Q: The target is the peptidase S9 prolyl oligopeptidase catalytic domain-containing protein from Microbacterium sp. 18062.

Target sequence: MHERLSQNIADGIVAAPLFLGQGIDDEVIPITMQRALDAKLCASGRTVETHEYPGRSHMGVIAQDSPLIDDLFAWADAVAAGAAPGNCGS

Starting nanobody: EVQLVESGGGLVQPGGSLRLSCAASGVTFSDHAMGWFRQAPGKGREFVATHASIFGIYRTNYADSVKGRFTISRDNAGNSVYLQMNSLRAEDTAVYYCLFVPLPGFIISPEDLYWGQGTQVTVSS

In silico complex, binder last:
């Protein structure tokens, strides 16, 4: 049981965790559309770690001073260590 | 199928230099982030450096402990990222892991994460 759960998370067989990063002021992809996707994924039982970046446009979310790449790398490290990071319902 | 191979590790004296390479195969580079983590014996993995290329714009970031001594770069033709490590110290001793993340969008799954197997760096007298 415990070994199979660890293998499923590590192997990505079922319910693999997801990372979503989005600028709140995105002019290309509206934040309401991304929030609807996040809600749909969470309702389906997916584990999702969502980061919204206040004051950031579509390109602003990848600016040098944006935390997105750092958040992504921290998430990637946690997943590699066998965690399933998520913040659905937060 | 994407694979990453790290190379360039080894034994070096304090104050010395090494250049790590991370070569990716089976991937067409467009928007992506690449970077390095390291793990010393008995310690947690820690971030070292990132290089991201998004819409032809490049950005880099470094952990405070390596700023001014380490430089991350990539070759323009391709599939490799490099970590030039100068002024090495005993505390830089670790296994260094490369991470590659293609960025087709900002929805990322573990299947989009490509880790190398690690290369040992040992800084010792």
């Amino acid at each position: 049981m415990h070994e199979r759960l660890s293998q499923n998370i590590a192997d990505g067989i079922v319910a693999a965790p997801l990372f979503l990063g989005q600028g709140i002021d995105d002019e290309v992809i509206p934040i309401t559309m991304q929030r609807a996707l996040d809600a749909k994924l969470c309702a389906s039982g997916r584990t999702v770690e969502t980061h919204e970046y206040p004051g950031r446009s579509h390109m602003g979310v990848i600016a040098q001073d944006s935390p997105l790449i750092d958040d992504l790398f921290a998430w990637a490290d946690a997943v590699a260590a066998g965690a399933a990071p998520g913040n659905c319902g937060s | 199928e994407v694979q990453l191979v790290e190379s360039g590790g080894g034994l070096v004296q304090p104050g010395g230099s090494l250049r790590l390479s991370c070569a990716a195969s089976g991937v067409t580079f467009s928007d992506h982030a690449m970077g390095w983590f390291r793990q010393a014996p008995g310690k947690g993995r820690e971030f070292v450096a990132t290089h991201a290329s998004i819409f032809g714009i490049y950005r880099t970031n470094y952990a405070d402990s390596v700023k001014g001594r380490f430089t991350i770069s990539r070759d323009n033709a391709g599939n490799s990222v490099y970590l030039q490590m100068n002024s090495l110290r005993a505390e830089d001793t670790a296994v260094y892991y490369c991470l590659f993340v293609p960025l087709p969008g900002f929805i990322i799954s573990p299947e989009d994460l490509y880790w190398g197997q690690g290369t040992q760096v040992t800084v010792s007298s």

A: Every structure and outcome here is computed by a prediction model, and no binding has been measured.

Q: Numbering each chain sequentially, the nanobody's I107 sits in CDR3, against the target's L20 and L37. What does I107S do?

A: The mutant is a far poorer predicted binder than the start, and the model cannot place it reliably. Serine, small and polar, probably leaves the two leucines uncovered.

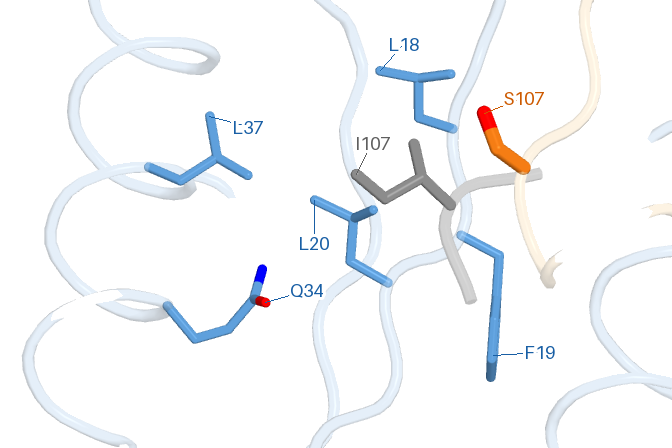
I107S beside target L20 and L37, with the old side chain gray, the new one orange and target residues blue. Dashes in these pictures mark polar contacts in a single prediction; the text follows the consensus of the predictions, so the two can differ.

Q: L99, also in CDR3, rests on the target's F73. How does L99G fare?

A: It is far inferior by the score, with no dependable pose. Glycine removes the side chain that covers F73, and may also loosen the base of the loop.

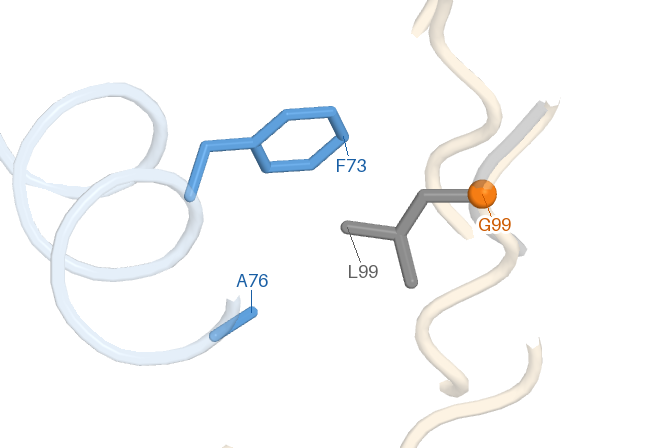
L99G laid onto the earlier pose, with target F73 and A76.

Q: In CDR2, T50 touches the target's I69 and F73. What about T50I?

A: This is a much poorer predicted binder, and its placement is uncertain. Isoleucine would seem to suit such nonpolar neighbours, so perhaps its extra bulk does not fit.

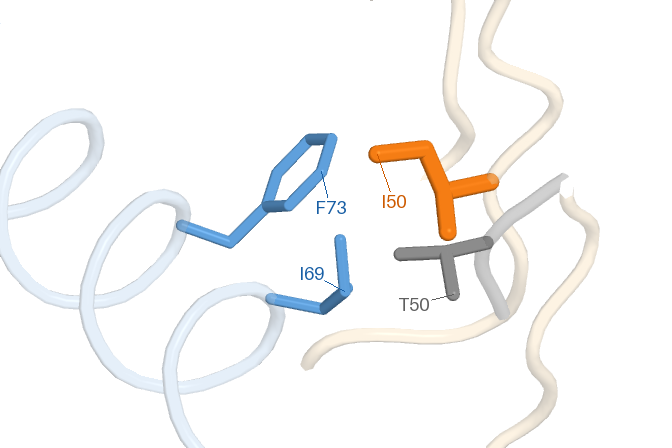
T50I next to target I69 and F73.

Q: F55 in CDR2 lies against the target's M59 and I62, while S109 in CDR3 grazes its P17, L18 and W75. What comes of F55L/S109A?

A: By the score it is far inferior, and no clear pose emerges. Losing either the aromatic ring or the serine hydroxyl could be responsible.

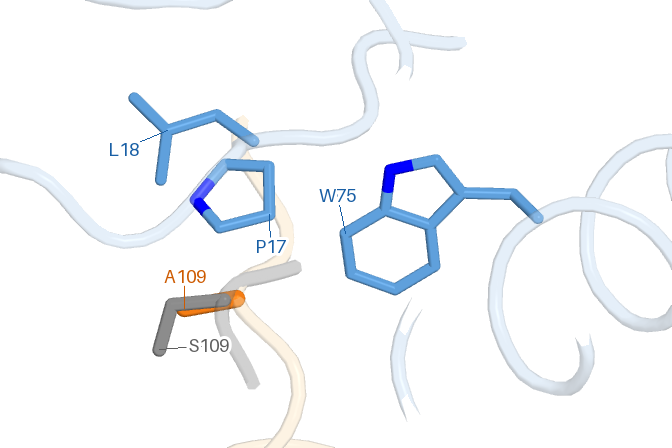
S109A near target P17, L18 and W75.

Q: What does I107T do to the nanobody residue facing the target's L20 and L37?

A: It makes a far poorer predicted binder, again without a reliable pose. Threonine keeps isoleucine's branching but is shorter and polar. Together with the serine result, this suggests a need for nonpolar bulk.

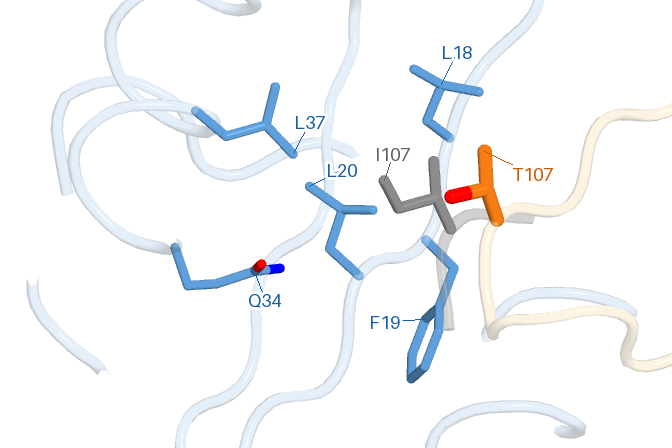
I107T beside target L20 and L37.

Q: F55P/I57G changes two CDR2 residues, F55 on the target's M59 and I62, and I57 just brushing M59. What happens?

A: The mutant is inferior by the score, and its position is unresolved. Proline restricts the backbone and glycine frees it, so the loop may change shape as well as losing nonpolar surface. Their effects cannot be separated.

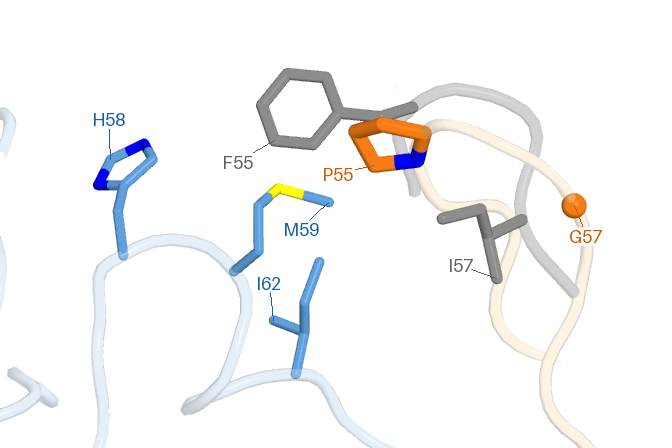
F55P/I57G laid onto the earlier pose, with target H58, M59 and I62.

Q: The nanobody's R59 hydrogen-bonds to the backbone of target I62 and touches I62, A63 and Q64. With F55 covering target M59 and I62, how does F55Y/R59E do?

A: It is a much poorer predicted binder, with no trustworthy pose. Glutamate reverses the charge and cannot donate arginine's hydrogen bond, which is a plausible cause, though the tyrosine arrives with it.

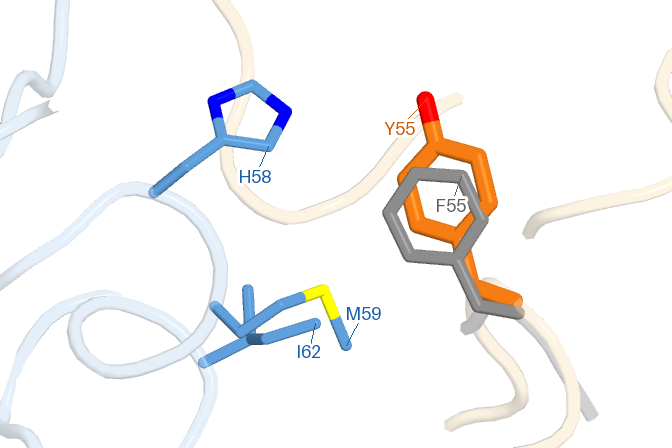
F55Y laid onto the earlier pose, with target H58, M59 and I62.

Q: I107L/L113P alters CDR3 at I107, on the target's L20 and L37, and at L113, on its W75 and A76. What is the result?

A: It is far inferior by the score, and the model settles on no pose. Proline may distort the loop, or leucine may fit differently from isoleucine. Neither is isolated here.

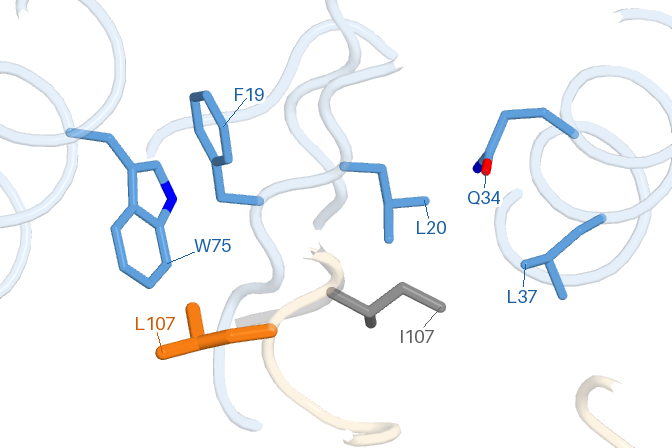
I107L near target L20, L37 and W75.

Q: I108 in CDR3 forms a backbone hydrogen bond with the target's F19 and nestles against F19, L72 and W75. What about I108V?

A: This is a better predicted binder and becomes the running best. Valine keeps all those contacts. Elsewhere, the nanobody's R59 trades packing on target I62 and A63 for I69 and a salt bridge with D70, and its F106 reaches target H58. The smaller side chain may let the nanobody seat more comfortably.

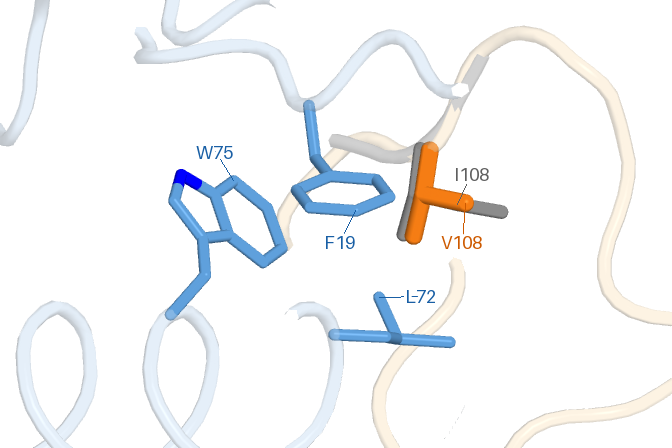
I108V among target F19, L72 and W75.

Q: In that design, F55 still meets the target's M59 and I62, and I57 has no lasting contact. How does F55Y/I57R compare?

A: It is superior by the score, so both mutations join I108V in the running best. Y55 keeps its packing and adds a hydrogen bond to target H58, while R57 lies against M59. The nanobody's F106 moves from target I29 and H58 to I62 and L68. Either mutation could be the reason. Tyrosine is tolerated here, which casts suspicion on R59E in the earlier pair, though the background differs.

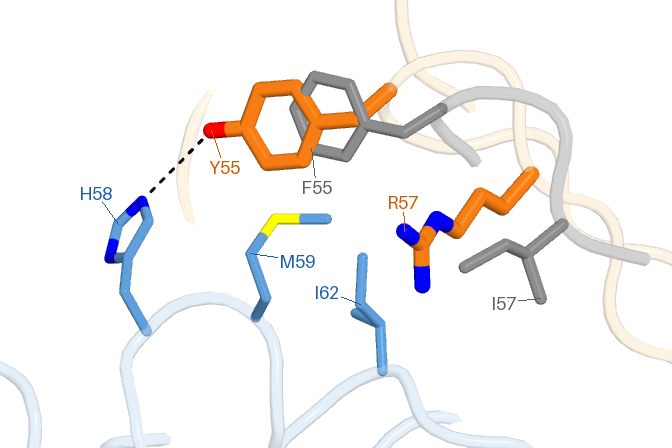
F55Y/I57R with target H58, M59 and I62.

Q: F106 in CDR3 makes a backbone hydrogen bond with the target's G21 and touches G21, V61, I62 and L68. What does F106N do?

A: The mutant is a poorer predicted binder than the running best. Asparagine gives up those contacts to touch and hydrogen-bond with target Q34. The nanobody's I54 and I107 pick up target I69 and L37, but these gains apparently cannot replace a ring on a nonpolar patch.

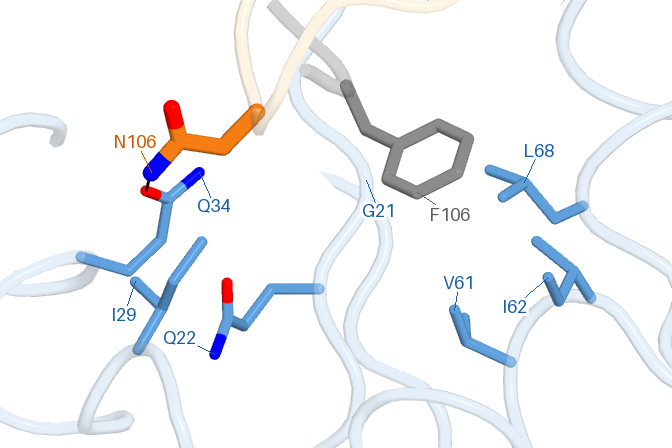
F106N with target G21, Q34, V61, I62 and L68.

Q: I54 in CDR2 leans on the target's I62. And I54T?

A: By the score it is far inferior. Threonine still touches I62 and adds a hydrogen bond to its backbone, and other polar contacts appear nearby. However, the nanobody's T50 loses target I69, T60 loses its bond to Q64, and F106 stops packing on G21. The polar replacement seems to shift the wider interface unfavorably.

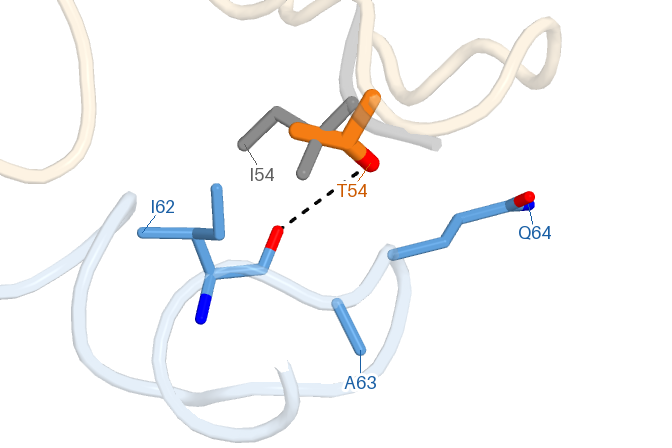
I54T near target I62, A63 and Q64, with the old binder laid onto the new pose.

Q: P110 in CDR3 sits against the target's A16, P17, W75 and V79. How does P110V turn out?

A: It is a far poorer predicted binder. Valine gains a backbone hydrogen bond with P17 but loses W75, and the nanobody's V108 no longer packs against target F19. Proline's rigid ring probably holds this stretch in a shape that fits both aromatic residues.

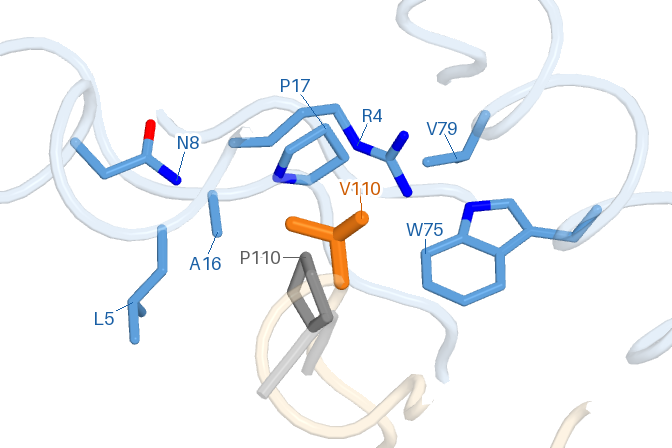
P110V with target A16, P17, W75 and V79.

Q: H32 in CDR1 makes no consistent contact with the target. What comes of H32Y?

A: The mutant is a better predicted binder, and H32Y is carried into the running best. Tyrosine makes no consistent contact either, so the interface does not explain the gain. It might support the neighbouring loops.

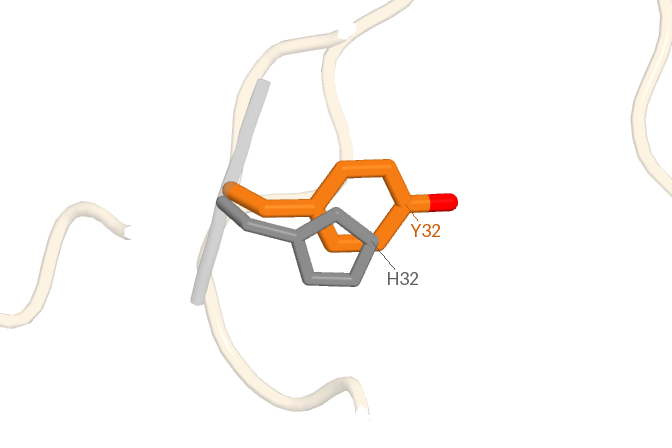
H32Y, with no target residue close enough to draw.

Q: L103 in CDR3 touches the target's L72. What about L103Y?

A: This one is inferior by the score. Tyrosine has no stable contact with the target, and the nanobody's F106 slips from target I62 to I29. The larger ring may not fit where leucine does.

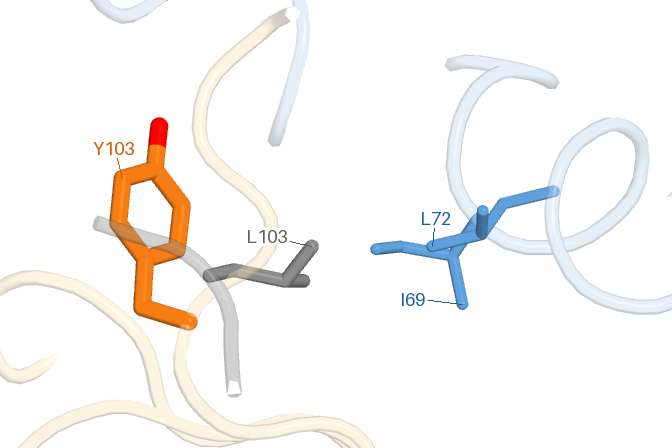
L103Y near target I69 and L72.

Q: Y58 in CDR2 only skims the target's Q64. How does Y58D fare?

A: It is about level by the score, so the running best stands. Aspartate skims Q64 too, suggesting that this side chain contributes little.

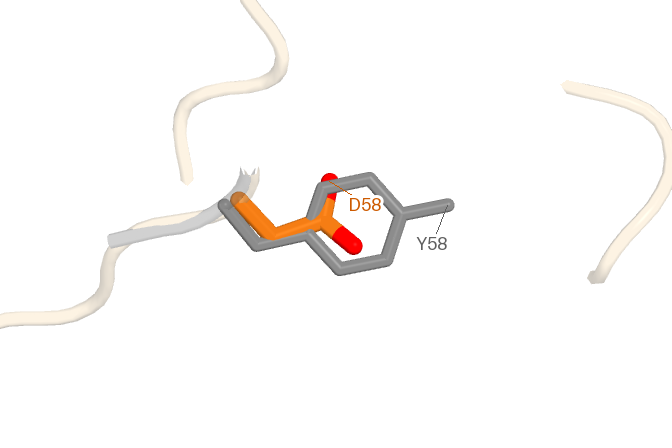
Y58D, with no target residue close enough to draw.

Q: F29 in CDR1 has no regular contact with the target. What does F29Y do?

A: Predicted binding is essentially unchanged, and the mutation is not kept. Tyrosine also stays off the target, which probably explains the lack of effect, although the nanobody's A33 loses its touch on target I69.

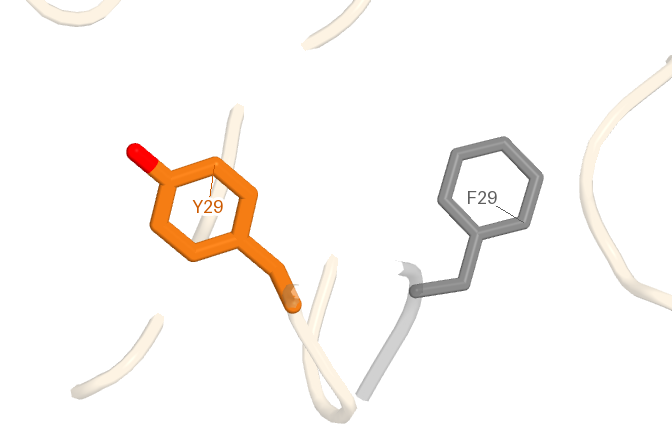
F29Y, with the old binder laid onto the new pose and no target residue close enough to draw.

Q: Which design is best overall?

A: The one carrying H32Y/F55Y/I57R/I108V. It is a far better predicted binder than the start, with a confidently modelled interface.

Final nanobody: EVQLVESGGGLVQPGGSLRLSCAASGVTFSDYAMGWFRQAPGKGREFVATHASIYGRYRTNYADSVKGRFTISRDNAGNSVYLQMNSLRAEDTAVYYCLFVPLPGFIVSPEDLYWGQGTQVTVSS

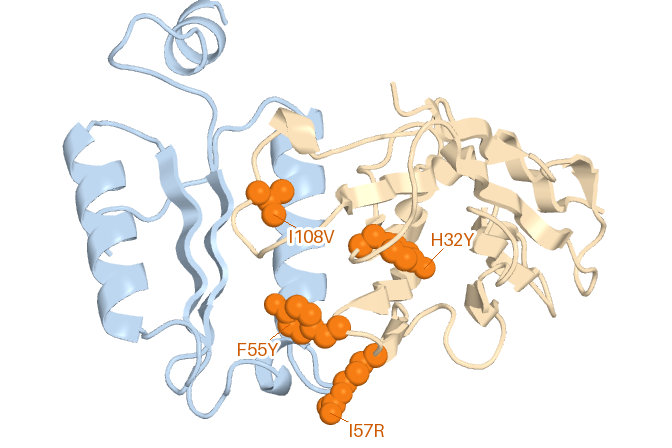
The whole final complex, with the target pale blue, the nanobody pale orange and side chains that differ from the start as orange spheres.

Q: What does this target want from a binder?

A: The predictions favor close nonpolar cover of the target helix bearing I69, L72, F73, W75 and A76. The nanobody supplies it with A33, F37, F47, a compact T50, and leucines at 99, 103 and 113. Alongside, its R45 and R59 form salt bridges with target D77 and D70.

In CDR3, they favor backbone hydrogen bonds to target G21 and F19, with an aromatic ring at 106, isoleucine at 107, valine over isoleucine at 108, and proline at 110. In CDR2, they favor a nonpolar residue at 54 against target I62, and the Y55/R57 pair around target H58 and M59. Tyrosine at 32 helps for unclear reasons, while nanobody positions 29 and 58 tolerate the changes tried.

They disfavor polar replacements at nanobody positions 54, 106 and 107, extra bulk at 50 or 103, and glycine at 99. A negative charge at 59 and prolines at 55 or 113 are suspect, though tried only in pairs. In these models, a new hydrogen bond does not pay for disrupted nonpolar packing.